Researcher: The target is a helix-turn-helix protein from Bacteroidota, possibly one domain of a longer chain, and the binder is a nanobody. Both chains are numbered sequentially from their first residue.

Target: MTNKKQINRLKIVLVEQNRTNKWLAEQLGKNITTVSRWCTNETQPAIETMIEIAGILKVDVRELLVSTKQENK

Starting nanobody: QVQLQESGGGLVQAGGSLRLSCAASAATVRIYDMGWYRQAPGKERAAAAAALSNGRTYAADSVKGRFTISRDNAKNTVYLQMNSLKPEDTAVYYCAADDNRYGDFNYWGQGTQVTVSS

This is the structural model for those sequences.
């Protein structure tokens, strides 16, 4: 299976904030490979980790996820 | 060992349009995250737009709706279409590529100056 579902926006948010995967890995005490796999949507952080990431990046945790909101109006 | 070459910069009047091009030396633009960064005088270099290898794009709030990043995989080239240019868009624009091995944009062009006159 090579088709990765686009679930998180972590890479986009890091680019927006002028932060690197290495920097985030250091903030979390995680391997940079782990963060890289999140950024490519190969794997997903646990929900608790997403909350921690949102706190580090000072964003709403919902910004780390692709919106599922249906726009009806 | 990706080499990036920007072109298309120059002087343009406010309200005008400009298209920047970034030719890559390797046929790998399709699989890399590509970005356009800019550095205005006295400011830190920051992303203006990015096109991720997964197909998603980003544009900074200050340029959203005005700048569009795109790829031409056949030409191994990334473009930045800049419309409705403003004097605050004046900066050196850099093409950057991230192969996602170490999580950073690792390849950079030399930069091209964009100057927007009022």

Where is the site on the target, and how firm is the evidence?

Modeller: It combines helix residues, including Lys11, Ile12, Val15, Glu16, Ile32 and Ser36, with loop residues such as Lys4, Lys5, Gln6, Asn8, Arg9 and Asn18. It is greasy in the middle, with polar and mostly positive surroundings. Every structure and outcome we discuss is computed, not measured, so real binding remains unknown.

Researcher: The starting design is the first current lead. Take glutamate in place of Tyr102 and glutamine in place of Asp104, both in CDR3. Does this mutant lose or gain affinity?

Modeller: Neither, by prediction; it ranks about level, and the current lead stays. Neither design can be placed reliably on the target, so there are no trustworthy contacts to explain the result.

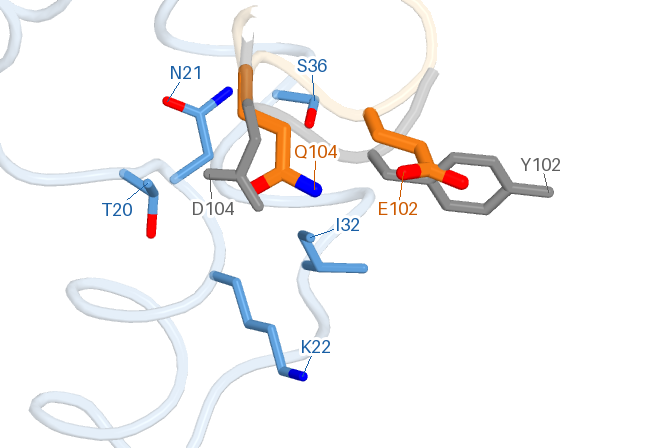
Glutamate in place of Tyr102 and glutamine in place of Asp104, with old side chains gray, new ones orange, and target residues including Asn21, Ile32 and Ser36 blue. Throughout, dashed lines are the polar contacts of just the one model drawn; the text counts only contacts that most of the models share.

Researcher: Next, isoleucine in place of Thr57 in CDR2 and tyrosine in place of Arg101 in CDR3. Should I expect binding to stay intact, or change?

Modeller: It should change for the better, the model predicts, and this mutant becomes the current lead. Ile57 lightly touches the target's Ile12, and the backbone of Tyr101 hydrogen-bonds to Ser36. Greasy isoleucine plausibly suits Ile12, but the starting contacts are unknown, and the two mutations can't be separated.

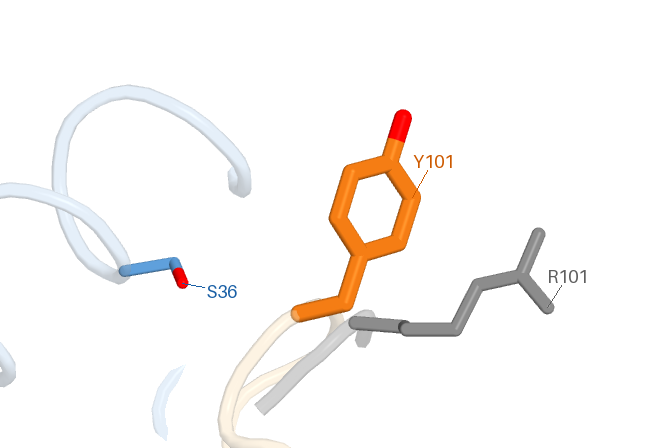
Tyrosine in place of Arg101, near the target's Ser36.

Researcher: Now glycine in place of Tyr101 and lysine in place of Tyr102. Does the pair tighten or loosen the complex?

Modeller: It loosens the modelled complex badly, so the current lead stays. There, Tyr101 has its backbone bond to Ser36 and Tyr102 rests against Ile32. The mutant has no dependable placement. Charged lysine is probably a poor replacement for an aromatic ring beside greasy Ile32, though glycine may contribute.

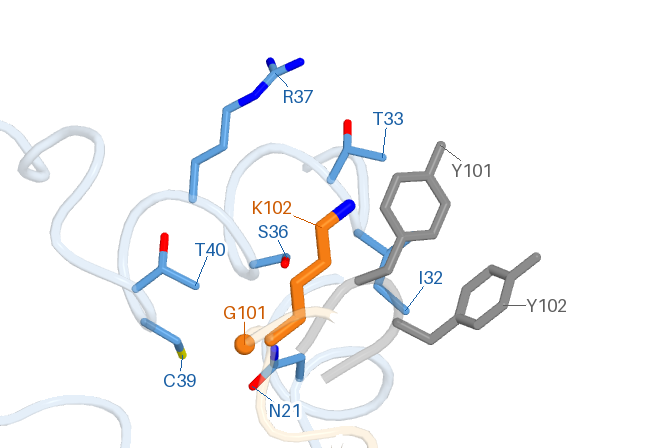
Glycine in place of Tyr101 and lysine in place of Tyr102, laid onto the earlier design's pose near Ile32, Thr33 and Ser36 of the target.

Researcher: What about leucine in place of Tyr58 in CDR2, with serine in place of Gly103 in CDR3? Is affinity lost or gained?

Modeller: Lost, and by a wide predicted margin; the current lead is kept. Its Tyr58 lies against Ile12, Val15 and Glu16, while the backbone of Gly103 hydrogen-bonds to Lys11. Neither contact can be confirmed in the mutant. Leucine is greasy but lacks tyrosine's ring and hydroxyl, which may matter beside such a mixed patch. Serine's share is unresolved.

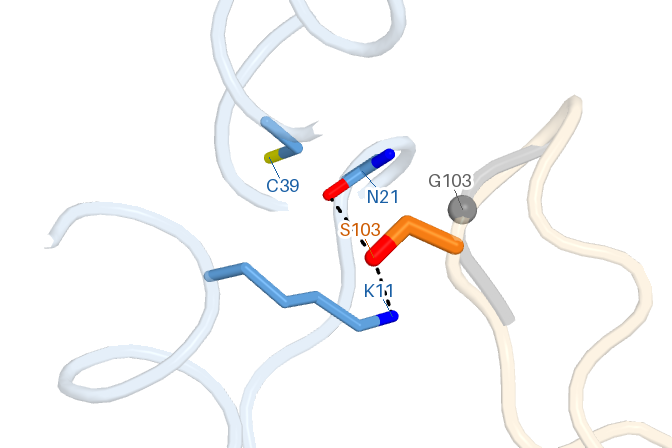
Serine in place of Gly103, near Lys11, Asn21 and Cys39 of the target.

Researcher: Consider serine in place of Ala50 in CDR2 and glycine in place of Phe105 in CDR3. Would binding hold?

Modeller: No, it should change much for the worse, so the current lead stays. Ala50 grazes Val15, and Phe105 grazes Lys11 and Val15; the mutant's placement is uncertain. Glycine removes a whole aromatic side chain and serine adds polarity near a greasy residue, but such light contacts don't fully explain so large a predicted drop.

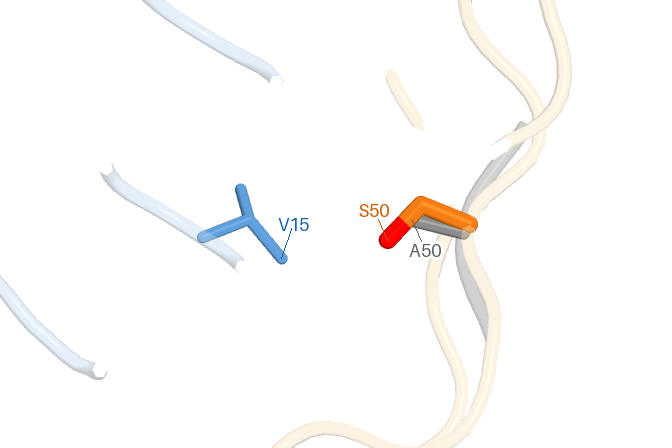
Serine in place of Ala50, laid onto the earlier design's pose near the target's Val15.

Researcher: Two more in CDR3: tyrosine in place of Asp98 and isoleucine in place of Asn100. Tighter or looser?

Modeller: Far looser in the model, and the current lead is unchanged. It has a salt bridge from Asp98 to Lys11, while Asn100 makes a backbone hydrogen bond to Ser36 and packs against Thr40. None of this can be confidently located in the mutant. The likely problem is bulk at 98, a greasy side chain at 100, or both.

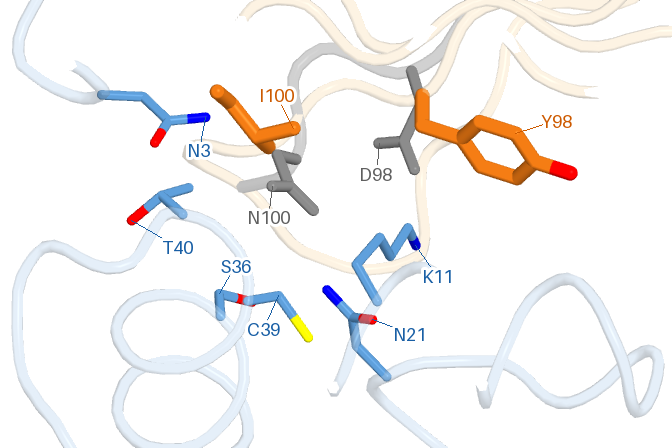
Tyrosine in place of Asp98 and isoleucine in place of Asn100, near Lys11, Ser36 and Thr40 of the target.

Researcher: Then serine in place of Val29 in CDR1 and glutamine in place of Arg56 in CDR2. Does affinity fall or rise?

Modeller: It rises strongly, by prediction, and this mutant is the new current lead. Position 29 has no steady target contact before or after. Arg56 packs on Gln6 and Ile12 but sits close to the target's Arg9, like charge near like. Gln56 keeps the packing, and its side chain hydrogen-bonds to the backbone of Asn8. Relief from repulsion plausibly helps. Nearby, the side chain of Asn54 gains a bond to Lys5's backbone, while Tyr101 loses its bond to Ser36. Serine's share remains unknown.

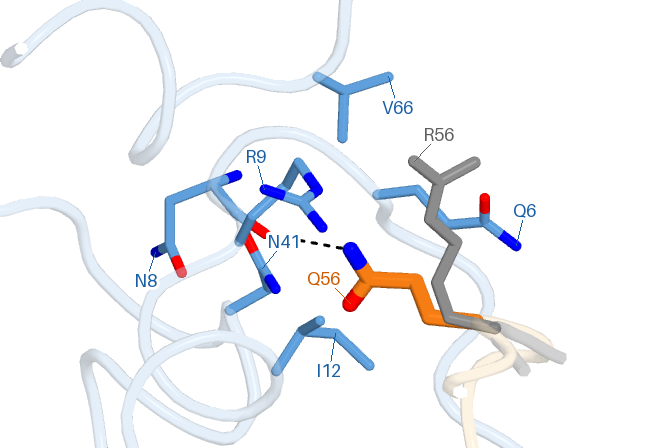
Glutamine in place of Arg56, near Gln6, Asn8, Arg9 and Ile12 of the target.

Researcher: On that lead, try alanine in place of Ser53 in CDR2 and asparagine in place of Asp98 in CDR3. Does binding stay the same?

Modeller: It should change for the better, so this mutant takes over as the current lead. Ser53 only grazes Asn3; Ala53 lightly touches Met1, Asn3 and Lys4. Asn98 gives up the salt bridge and merely brushes Lys11. Elsewhere, Tyr32 now packs on Thr40, Tyr102 reaches Thr33, and Tyr101 regains its backbone bond to Ser36, while Gly103 loses one to Asn21. Those gains may outweigh the lost salt bridge, but the contacts don't settle which mutation matters.

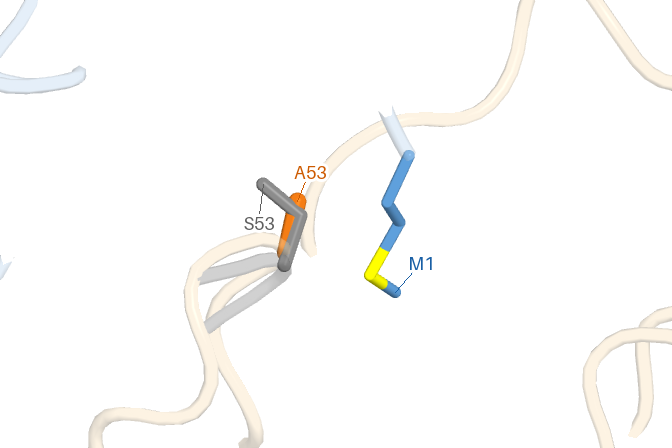
Alanine in place of Ser53, near the target's Met1.

Researcher: How about leucine in place of Asn100 and glycine in place of Asp104? Is the complex tighter or looser?

Modeller: Much looser, according to the model, and the current lead stays. In it, the side chain of Asp104 packs on Thr20 and Asn21 and hydrogen-bonds to the backbone of Asn21 and Lys22. Glycine has no side chain to do that, a probable cause of the drop. Leu100 only grazes Ser36 and Thr40, without Asn100's backbone bond to Ser36, so it may share the blame.

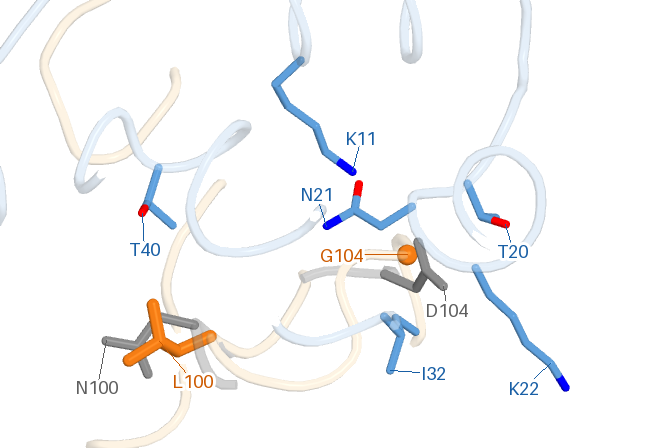
Leucine in place of Asn100 and glycine in place of Asp104, near Thr20, Asn21, Lys22 and Thr40 of the target.

Researcher: Next, phenylalanine in place of Tyr102 with aspartate in place of Gly103. Would affinity go down or up?

Modeller: Down, plainly though not drastically, in the prediction; the current lead holds. Tyr102 packs on Ile32 and Thr33, with a backbone bond to Asn21. Phe102 instead packs on Ser36 and Arg37 and bonds through its backbone to Ser36. Asp103 loses Gly103's backbone bond to Lys11. Asp104 gains a salt bridge with Lys11, but this evidently doesn't compensate. Aspartate's added bulk and charge may displace the loop.

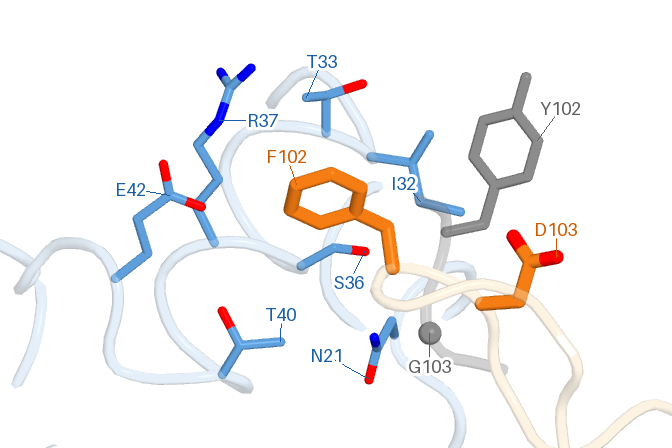
Phenylalanine in place of Tyr102 and aspartate in place of Gly103, near Asn21, Ile32, Ser36 and Arg37 of the target.

Researcher: Serine in place of Asp33 in CDR1, together with phenylalanine in place of Asn100: is binding left intact?

Modeller: No, the predicted change is sharply for the worse, and the current lead remains. Asp33's light touch on Lys11 disappears, as does Asn100's backbone bond to Ser36; neither new residue has a steady contact. Tyr32 also leaves Thr40, and Glu44 loses its hydrogen bond to Asn18. Large, greasy phenylalanine probably fits poorly where asparagine sits, but the loss of Asp33's negative charge could contribute.

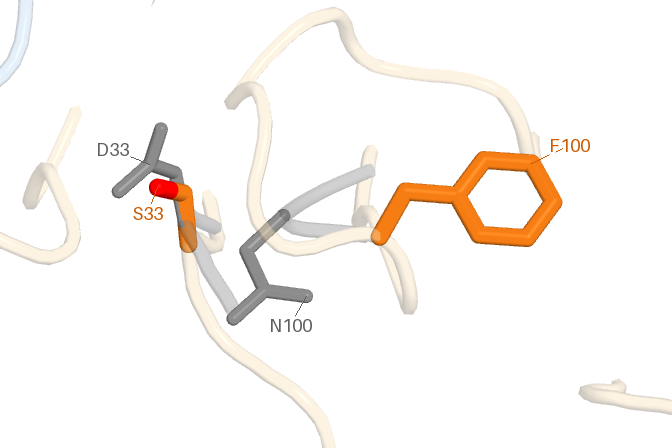
Serine in place of Asp33 and phenylalanine in place of Asn100, with the old binder laid onto the new pose and no target residue close enough to be drawn.

Researcher: And threonine in place of Tyr101 with valine in place of Tyr102? Tighter or looser?

Modeller: Neither; the modelled complex ranks about the same, and the current lead is retained. Thr101 keeps the backbone bond to Ser36. Val102 keeps its backbone bond to Asn21 and its packing on Ile32, losing only Thr33. A smaller greasy side chain seems adequate at 102, while 101 appears to work mainly through its backbone.

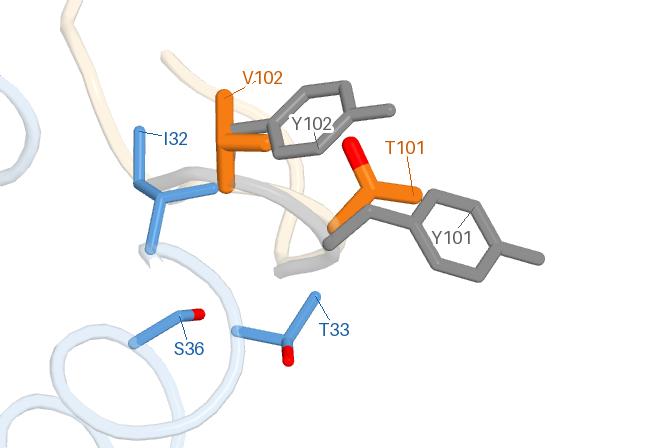
Threonine in place of Tyr101 and valine in place of Tyr102, near Ile32, Thr33 and Ser36 of the target.

Researcher: Back in CDR2, take histidine in place of Ala50 and serine in place of Gly55. Does affinity suffer or improve?

Modeller: It suffers heavily, by prediction, so the current lead stays. Ala50 lightly meets Val15 and Gly55 lightly meets Gln6; the mutant has no reliable placement. Histidine is much larger and more polar than alanine, a likely mismatch near Val15. The effect of serine can't be isolated.

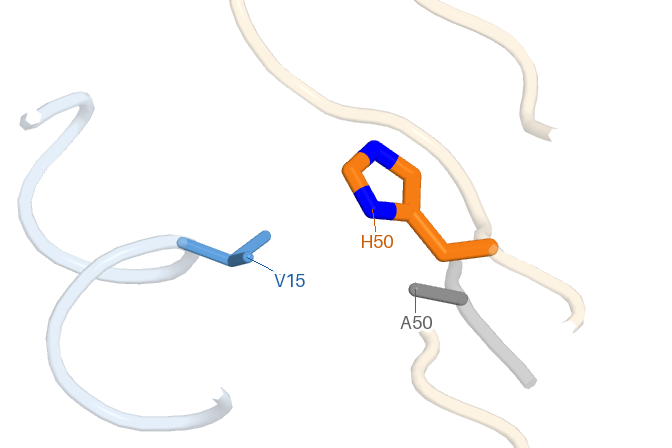
Histidine in place of Ala50, near the target's Val15.

Researcher: Serine in place of Tyr58 and threonine in place of Asp104: can binding survive that?

Modeller: Not well; the expected change is far for the worse, and the current lead is kept. Tyr58's packing on Ile12, Val15 and Glu16 and Asp104's side-chain bonds to the backbone of Asn21 and Lys22 can't be recovered with confidence. Serine lacks the ring and threonine lacks the negative charge, so either loss could be responsible.

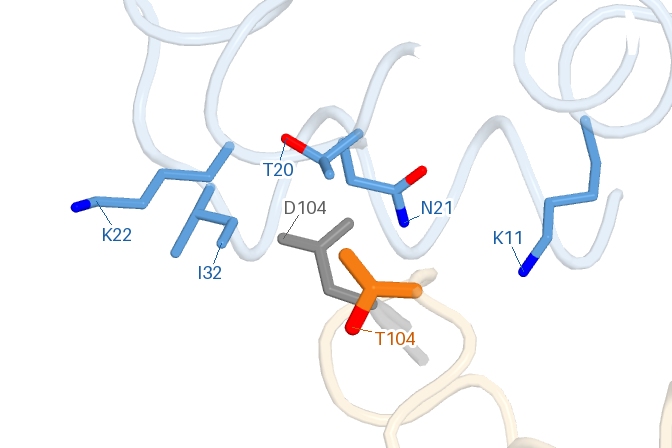
Threonine in place of Asp104, near Thr20, Asn21 and Lys22 of the target.

Researcher: Now arginine in place of Tyr58 and glycine in place of Tyr102. Does the complex tighten?

Modeller: No, it loosens greatly in the model, leaving the current lead in place. Arg58 gains a salt bridge with Glu16 and still packs on Ile12, but it loses Val15 and sits near the like-charged Arg9. Gly102 keeps the backbone bond to Asn21 but not the packing on Ile32 and Thr33. The whole pose shifts, and framework bonds to Asn18 disappear. Repulsion at 58 and missing bulk at 102 are both plausible causes.

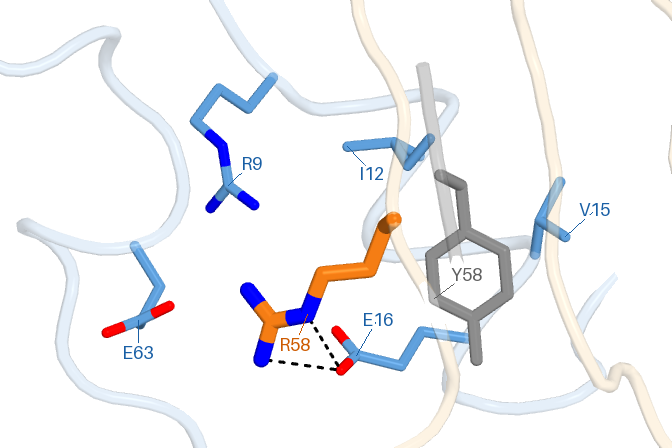
Arginine in place of Tyr58, near Arg9, Ile12, Val15 and Glu16 of the target.

Researcher: Arginine in place of Tyr101, plus aspartate in place of Asn106, also in CDR3: any loss or gain?

Modeller: Neither is predicted; the mutant ranks about level, and the current lead stays. Arg101 preserves the backbone bond to Ser36, and position 106 has no steady target contact either way. This again suggests that the side chain at 101 matters little.

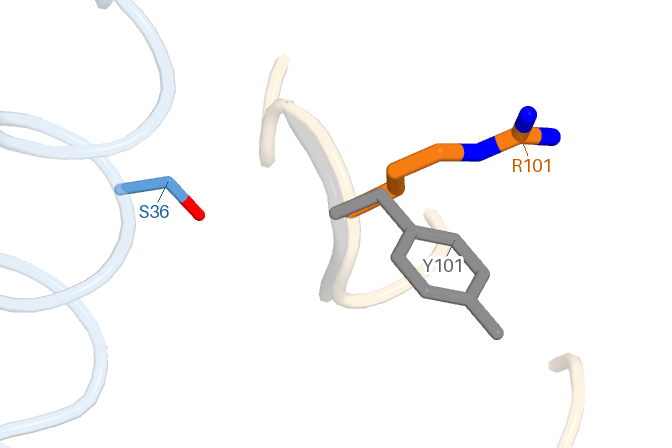
Arginine in place of Tyr101, near the target's Ser36.

Researcher: Finally for CDR2, phenylalanine in place of Asn54 and arginine in place of Gly55. Does binding stay intact?

Modeller: No, it should become far worse, so the current lead is unchanged. Asn54 packs on Lys4, hydrogen-bonds through its side chain to Lys5's backbone, and bonds through its own backbone to Gln6. Phe54 only skims Lys4, Thr40 and Asn41. Arg55 makes no steady contact, and Gln56 loses its bond to Asn8's backbone. Phenylalanine can't replace asparagine's polar bonding, while arginine adds positive charge to an already positive area; either may hurt.

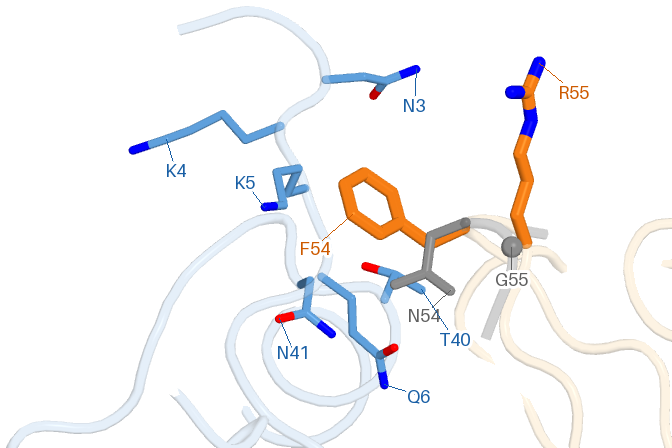
Phenylalanine in place of Asn54 and arginine in place of Gly55, near Lys4, Lys5, Gln6 and Thr40 of the target.

Researcher: Which design is the overall best, then?

Modeller: The one carrying isoleucine at 57, tyrosine at 101, serine at 29, glutamine at 56, alanine at 53 and asparagine at 98. It ranks far above the start, with a confidently predicted interface.

Best design: QVQLQESGGGLVQAGGSLRLSCAASAATSRIYDMGWYRQAPGKERAAAAAALANGQIYAADSVKGRFTISRDNAKNTVYLQMNSLKPEDTAVYYCAANDNYYGDFNYWGQGTQVTVSS

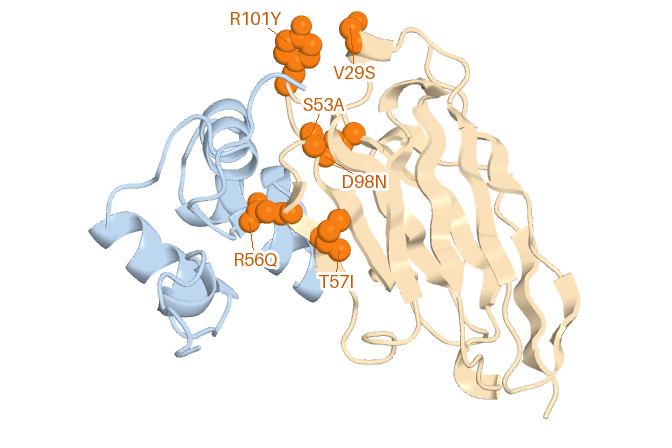
The whole final complex, with the target pale blue, the binder pale orange, and side chains that differ from the start shown as orange spheres.

Researcher: What does this target want from a binder?

Modeller: The predictions favor tyrosine at 58, against Ile12, Val15 and Glu16; leucine, serine and arginine all appear in much weaker mutants. They favor aspartate at 104, whose side chain bonds to the backbone of Asn21 and Lys22, and asparagine at 100, where isoleucine, leucine and phenylalanine all coincide with large losses. In CDR2, polar Asn54 and uncharged Gln56 suit the loop from Lys4 to Arg9. Position 102 favors a side chain that can pack on Ile32: valine is tolerated, while lysine and glycine accompany large losses. Position 101 is permissive if its backbone still meets Ser36. Small Ala50 and Gly103 look worth keeping, and 98 does not need a charge. Avoid extra positive charge near Arg9, and bulky or greasy replacements at polar contacts. Most of these mutations were paired, so the advice about single positions remains tentative.